# A nanobody against a cupin domain: what does the site ask for?

A tryptophan on a strand of the target is the most distinctive residue of this site, and in the starting design a tryptophan from the binder's third loop lies against it. Around that aromatic spot the target offers a short helix rich in alanine, a strand segment with serine, threonine and acidic side chains, and a few exposed nonpolar patches.

The target is a cupin domain-containing protein from Microbacterium. The binder is a nanobody, whose loops CDR1, CDR2 and CDR3 make the contacts. Every structure and outcome here is computed: changes in binding are judged by how a structure prediction model scores the interface, and nothing is measured at the bench. Residues are numbered sequentially along each chain, not by an antibody scheme.

Target sequence: MSALDAGSGLDAGAGSGVDAVAVASAGPDAGSGADAGAGSDAGSGIDAGSGIDARAVDLPHEALPAATVVSGSPTAALLPLATVGDTEVGIWEMTPGTASDTEADEVFVVLSGRAVIEFVSPPLPPLEVGPGSLVRLAEGMQTVWTVTETLRKVYVA

Starting nanobody, the first current lead: QVQLQESGGGLVQAGGSLRLSCTASGRTFSYNVVGWFRQAPGKDREFVAAIAWVVDNTDNAGSVKGRFTISRDNAKNTVYLQMNSLKPEDTAVYYCAAQRRSWSSPESSYSYWGQGTQVTVSS

## Around the target's Trp92

What happens with V33L+W103F? In the starting design, Val33 in CDR1 rests against the target's Pro65. Trp103 in CDR3 lies against Leu64 and Trp92 and hydrogen-bonds to Asp101.

Prediction: this candidate is about level with the current lead, which stays in place. The pose shifts. Leu33 keeps Pro65 and adds Thr68, while Phe103 finds no steady partner on the target. Phenylalanine has no polar group to replace the hydrogen bond to Asp101, and the larger leucine may offset some of that loss.

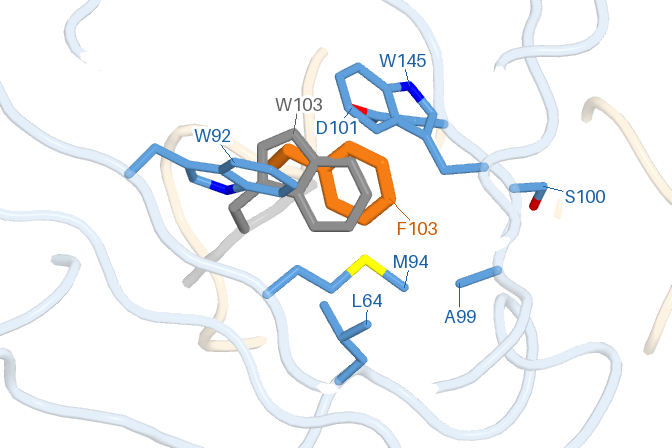
Close-up of W103F, with the old side chain in gray, the new one in orange and target residues including Leu64, Trp92 and Asp101 in blue. Throughout, dashed lines are the polar contacts of just the one model drawn; a bond that most other predictions lack is treated as absent in the text.

Does P106V+Y110S change much? Both residues are in CDR3. Pro106 makes only slight contact with the target's Glu62 and Ala63, and Tyr110 has no steady contact.

Prediction: the score hardly separates this candidate from the current lead, so the lead is unchanged. In a shifted pose, Val106 rests against Pro80 and Ser110 grazes Asp19. Elsewhere, the binder's Val33 and Phe37 reach Leu10, and the backbone of Trp103 hydrogen-bonds to Trp92, but Asn32 loses its hydrogen bond to the backbone of Thr102. The new nonpolar contacts and the lost polar one may roughly cancel.

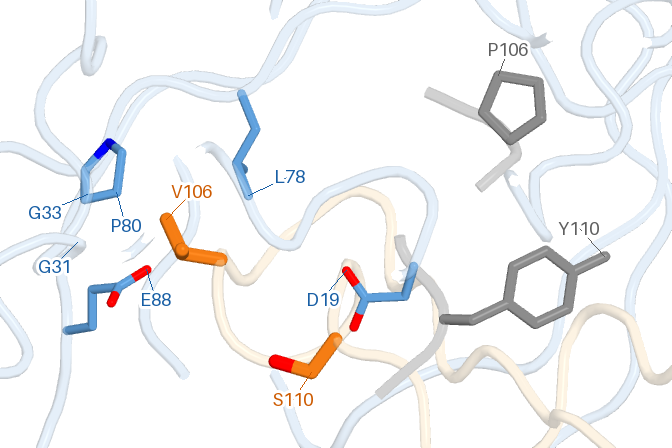
Close-up of P106V and Y110S, with the old binder laid onto the new pose, near the target's Asp19, Leu78 and Pro80.

What if W103F comes with S105A instead? Trp103 has the contacts already described, and Ser105, also in CDR3, hydrogen-bonds to the target's Glu62.

Prediction: again there is no clear difference by the score, and the current lead remains. The pose moves, Phe103 settles against Ser16, and Ala105 only brushes Glu62 and Ala63. Alanine lacks the hydroxyl needed for the old hydrogen bond, yet the level result suggests that the contacts given up here are not decisive in this setting.

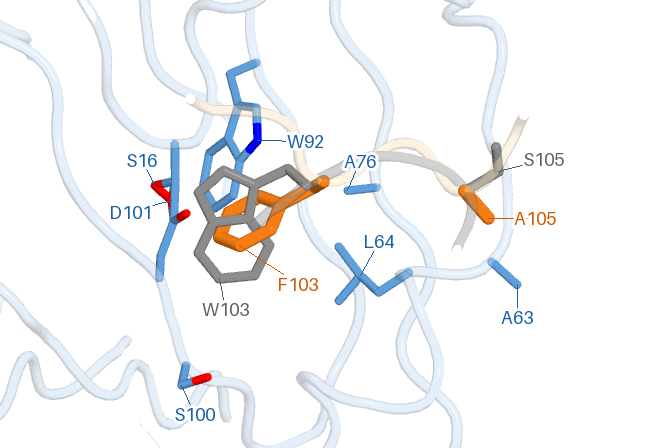
Close-up of W103F and S105A, with target residues including Ser16, Ala63, Trp92 and Asp101.

Would V55S+W103Y be a gentler exchange? Val55 in CDR2 lies against the target's Ser100, and Trp103 still holds Leu64, Trp92 and Asp101.

Prediction: this candidate scores below the current lead, which is kept. After a shift in pose, Ser55 has only light contact with Ala67 and Ser100, and Tyr103 rests against Leu78. Serine is smaller and more polar than valine, so weaker nonpolar contact at 55 is one plausible cost, though the tyrosine could equally be responsible.

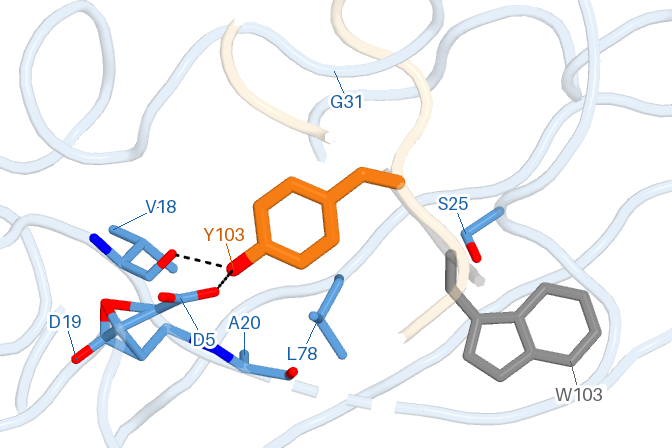
Close-up of W103Y, with the old binder laid onto the new pose, near target residues including Val18, Asp19 and Leu78.

Can F29S+E107L use positions that are idle? Neither Phe29 in CDR1 nor Glu107 in CDR3 has a steady contact with the target.

Prediction: the pair is expected to help, and this candidate becomes the current lead. Leu107 now lies against Glu62, Ala76, Ala77 and Leu78, and its backbone hydrogen-bonds to Glu62. Ser29 lightly meets Thr102, Glu139 and Gly140, while Trp103 gives up Trp92 as the pose shifts. A nonpolar leucine probably suits the alanines and Leu78 better than a charged glutamate does, but the two mutations are not tested apart.

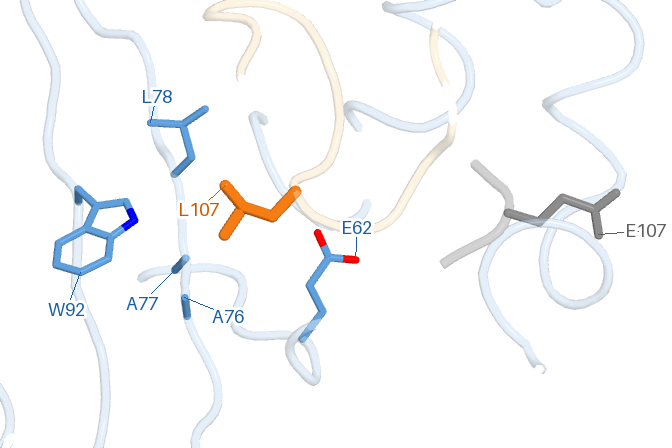
Close-up of E107L, with the old binder laid onto the new pose, near the target's Glu62, Ala76, Ala77 and Leu78.

## CDR2 against the helix, and its partners

How does the helix side respond to A52T+N57T? Both positions are in CDR2. Ala52 rests against the target's Ala67 and Thr68. Asn57 also contacts Ala67, and its side chain hydrogen-bonds to the backbone of Val69.

Prediction: the candidate is far inferior by the score, and the current lead holds. The model gives no pose firm enough to read, so the new contacts are unknown. Threonine is bulkier than alanine, which may crowd position 52, but N57T could also be at fault.

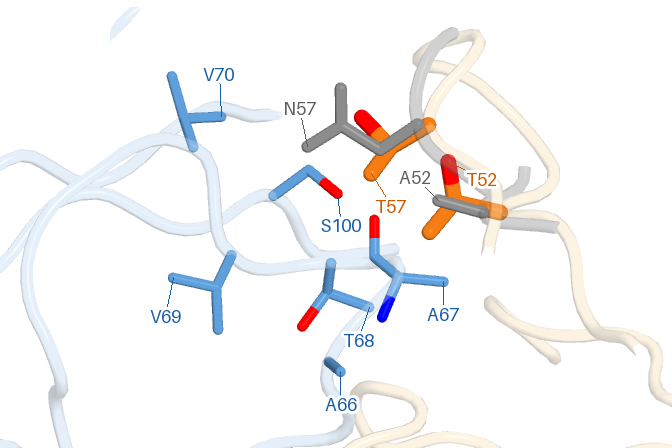
Close-up of N57T and A52T, with the variant laid onto the earlier design's pose, near the target's Ala67, Thr68 and Val69.

Is a smaller step, A52S+V54T, easier to absorb? Ala52 keeps its place against Ala67 and Thr68, and Val54, also in CDR2, lies against the target's Ser100, Val120 and Gln142.

Prediction: it is expected to hurt, so the current lead does not change. In the shifted pose Ser52 gains a hydrogen bond to Ser100 but leaves Ala67 and Thr68, while Thr54 keeps the same partners as valine. The more polar serine may be a poorer match for the helix surface, though V54T cannot be excluded as a cause.

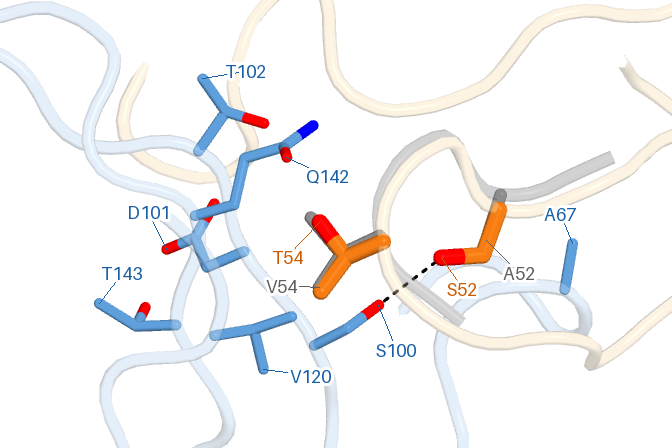
Close-up of V54T and A52S, with target residues including Ala67, Ser100, Val120 and Gln142.

What does A52S+R101G do? Ala52 still contacts the helix. Arg101 in CDR3 forms salt bridges with the target's Asp101 and Glu103, but also sits near the like charge of Lys153.

Prediction: this candidate scores far below the current lead, which remains. No dependable pose is available. Glycine cannot form either salt bridge, but A52S is present too, and the contacts do not reveal which mutation matters.

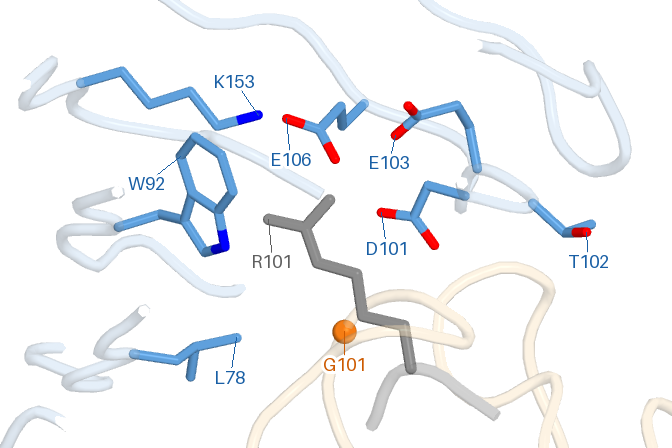
Close-up of R101G, with target residues including Asp101, Glu103 and Lys153.

Can N32F+L107R bring in larger side chains? The side chain of Asn32 in CDR1 hydrogen-bonds to the backbone of the target's Thr102. Leu107 holds Glu62, Ala76, Ala77 and Leu78, as before.

Prediction: a large loss is expected, and the current lead survives. The pose is too uncertain to show new contacts. Phenylalanine cannot replace asparagine's side-chain hydrogen bond, and arginine puts a charge where leucine met nonpolar residues; either change could contribute.

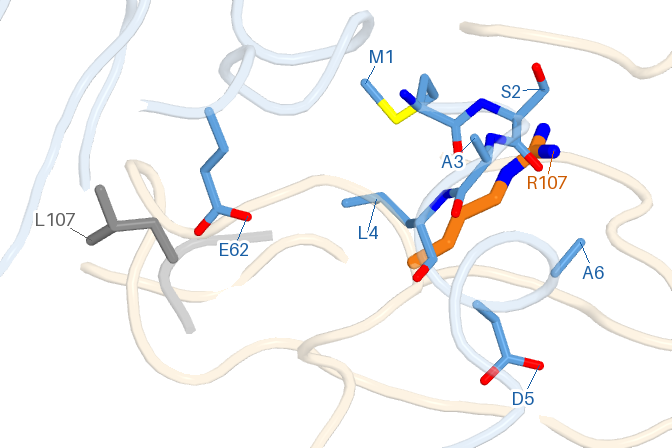
Close-up of L107R, with the variant laid onto the earlier design's pose, near target residues including Met1, Leu4 and Glu62.

What about I51P+D59G? Both are in CDR2. Ile51 has only a slight contact with the target's Ala67, and Asp59 rests against Ala66.

Prediction: by the score this candidate is much inferior, leaving the current lead as it was. Again no reliable pose emerges. Proline is rigid and may disturb the loop, while glycine removes the side chain that met Ala66; the result does not separate these effects.

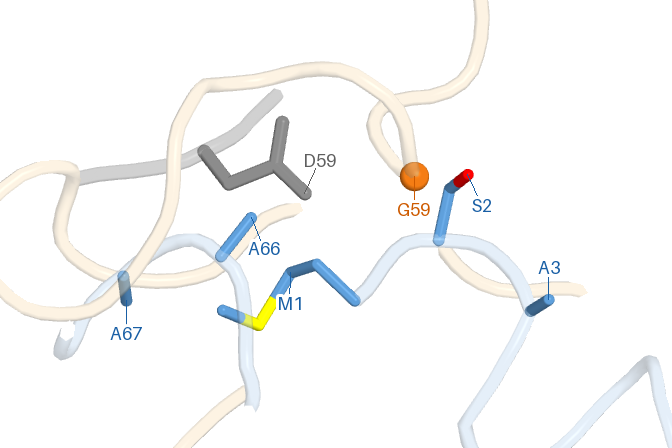
Close-up of D59G, with the variant laid onto the earlier design's pose, near the target's Ala66 and Ala67.

Does A52P+W103Y fit? Ala52 contacts Ala67 and Thr68. In the current lead, Trp103 lies against the target's Leu78, Glu88, Ala104, Tyr155 and Ala157.

Prediction: the candidate falls far below the current lead, which is retained. The new arrangement cannot be read with confidence. Proline is larger and more rigid than alanine, a plausible problem at 52, but the change to tyrosine is not ruled out.

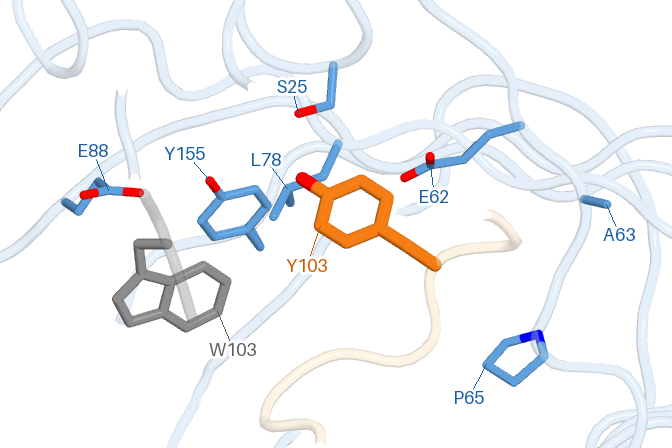
Close-up of W103Y, with the variant laid onto the earlier design's pose, near target residues including Leu78, Glu88 and Tyr155.

## CDR3 along the acidic strand

Can CDR3 do with less, as in R101G+W103S? Arg101 has its salt bridges to Asp101 and Glu103 and its unfavorable neighbor Lys153. Trp103 has the broad set of contacts just described.

Prediction: this candidate is superior by the score and becomes the current lead. Gly101 and Ser103 themselves make only light contacts, but the pose shifts: Asn32 now lies against Asp101 and Thr102, and Ser102 hydrogen-bonds to Trp92. Leu107 loses its backbone hydrogen bond to Glu62. The smaller side chains may leave room for neighboring residues to engage. R101G also appears in the failed pairing with A52S, so its effect seems to depend on context.

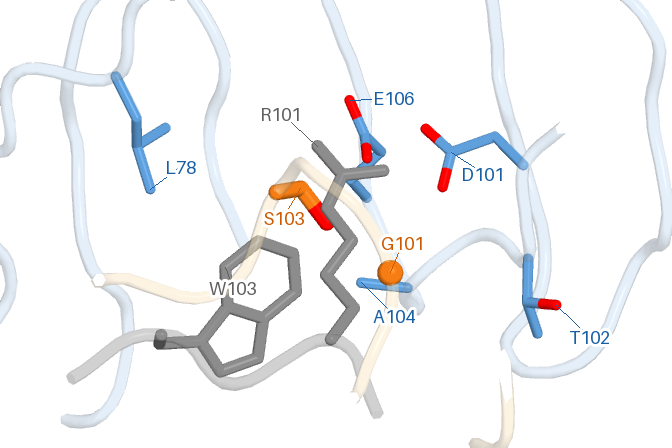
Close-up of W103S and R101G, with the old binder laid onto the new pose, near target residues including Leu78, Asp101 and Glu106.

Does extra nonpolar bulk help in V54I+P106L? Val54 contacts Ser100, Val120 and Gln142, and Pro106 now rests against the target's Val21.

Prediction: the pair scores below the current lead, so nothing is carried forward. Ile54 keeps valine's partners and adds Asp101, but Leu106 has no steady contact. Nearby, Asn32 trades its contacts with Thr102 for hydrogen bonds to Ser100 and the backbone of Asp101, Val55 gains Val70, and Ala52 loses Thr68. Isoleucine's extra size may disturb these neighbors, though P106L clouds the reading.

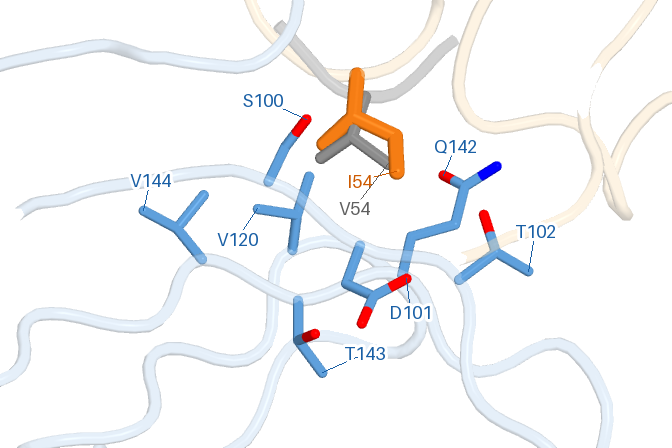
Close-up of V54I, with target residues including Ser100, Asp101, Val120 and Gln142.

What follows from W53R+S102G? Trp53 in CDR2 only grazes the target's Gln142. Ser102 in CDR3 hydrogen-bonds to Trp92 and Asp101, and its backbone also hydrogen-bonds to Asp101.

Prediction: a large gain is expected, and this candidate takes over as the current lead. Gly102 keeps the backbone hydrogen bond to Asp101 and adds one between backbones with Thr102. Arg53 lightly meets Thr102 and Gln142. Ser29 now contacts and hydrogen-bonds to Glu139, Asn32 hydrogen-bonds to Asp101, and Val33 leaves Pro65. Backbone hydrogen bonds need no side chain, so glycine can plausibly serve here, but W53R may share the credit.

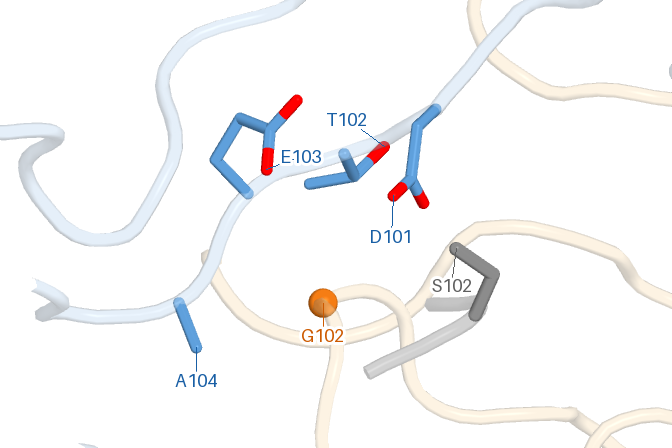
Close-up of S102G, with the old binder laid onto the new pose, near the target's Asp101, Thr102, Glu103 and Ala104.

## The Glu62 patch and the Val69 backbone

Can Q99R+L107Y widen the contact? Both positions are in CDR3. Gln99 has slight contact with Pro65, and Leu107 lies against Glu62, Ala76 and Ala77.

Prediction: the candidate is far inferior by the score, and the current lead stands. Locally the contacts look rich: Arg99 rests against Pro65, and Tyr107 meets Glu62, Leu64, Pro65 and Ala76 and hydrogen-bonds to Trp92. Pro106 also reaches Leu78. Yet Asn32 loses its hydrogen bonds to Thr102, and Ser29 no longer lies against Glu139. Tyrosine's greater size may force this trade, but the contacts do not fully explain so large a drop.

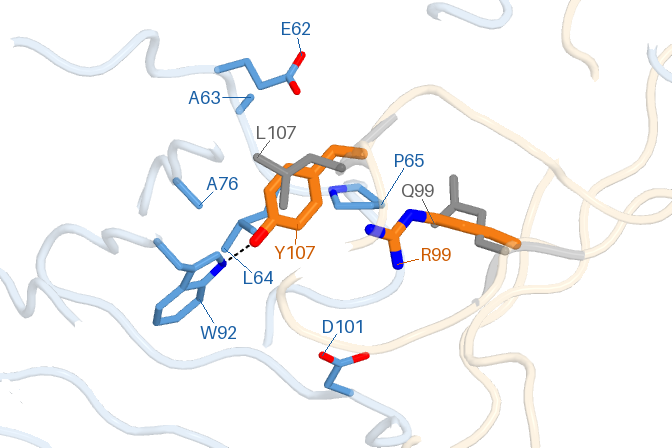
Close-up of L107Y and Q99R, with target residues including Glu62, Pro65, Ala76 and Trp92.

Finally for this region, what does N57E+S103I do? Asn57 contacts Ala67 and hydrogen-bonds to the backbone of Val69. Ser103 now lies against Trp92 and Tyr155 and hydrogen-bonds to Glu106 and Lys153.

Prediction: it is expected to hurt badly, and the current lead is unchanged. No trustworthy pose shows the new contacts. Isoleucine cannot replace serine's hydrogen bonds, and N57E adds a negative charge; which matters more is unresolved.

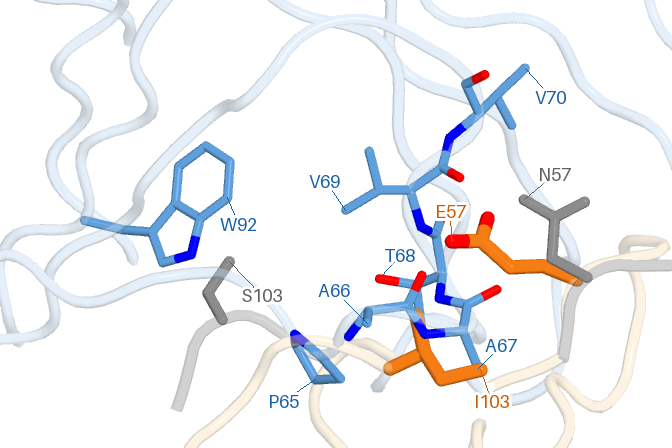
Close-up of N57E and S103I, with the variant laid onto the earlier design's pose, near target residues including Ala67, Val69 and Trp92.

## The complete interface

The best design overall is the lead formed by W53R+S102G, which also carries F29S+E107L and R101G+W103S. It scores far above the starting nanobody, and its predicted interface is confident.

Final nanobody: QVQLQESGGGLVQAGGSLRLSCTASGRTSSYNVVGWFRQAPGKDREFVAAIARVVDNTDNAGSVKGRFTISRDNAKNTVYLQMNSLKPEDTAVYYCAAQRGGSSSPLSSYSYWGQGTQVTVSS

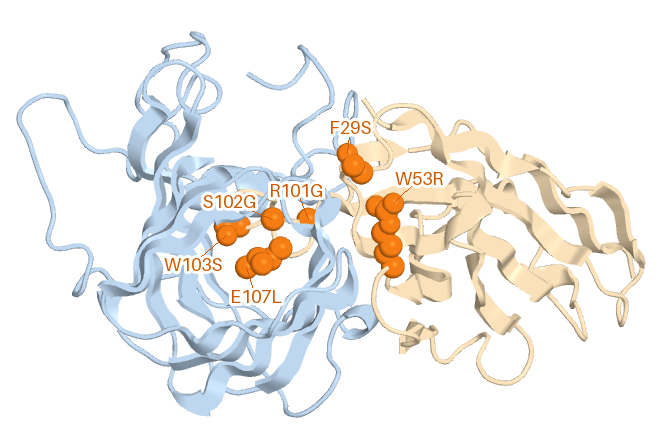
The whole final complex, with the target in pale blue, the binder in pale orange and the side chains that differ from the start as orange spheres.

## What this target wants from a binder

The predictions favor polar contact along the target's acidic strand. Asn32 hydrogen-bonds to Asp101 and Thr102, while Gly102 makes backbone hydrogen bonds to the same two residues. At the edge, Arg27 forms a salt bridge with Glu139, and Ser29 hydrogen-bonds to it.

In CDR2 they favor restraint. A small, nonpolar alanine at 52 suits Ala67 and Thr68; serine, threonine and proline there all appear in losing candidates, though always with a second mutation. Valine is the best choice seen at 54, where threonine and isoleucine both come with losses, and at 55, where only serine is tried. Asparagine at 57 pairs with the backbone of Val69, and neither threonine nor glutamate succeeds in its place.

In CDR3, a nonpolar leucine at 107 suits Ala76 and Ala77, whereas arginine and tyrosine occur in much poorer candidates. Position 103 is less simple: phenylalanine is neutral in its pairings, tyrosine and isoleucine appear in losing ones, and serine belongs to a winning pair, later reaching Trp92, Tyr155, Glu106 and Lys153. Glycine at 101 is favored alongside that serine, but not in the pairing with A52S.

What to avoid, then, is bulk or proline at 52, charge at 107, and the assumption that more local contact means a better score. Because the mutations come in pairs, these remain cautious preferences, and whether the final design binds is unknown.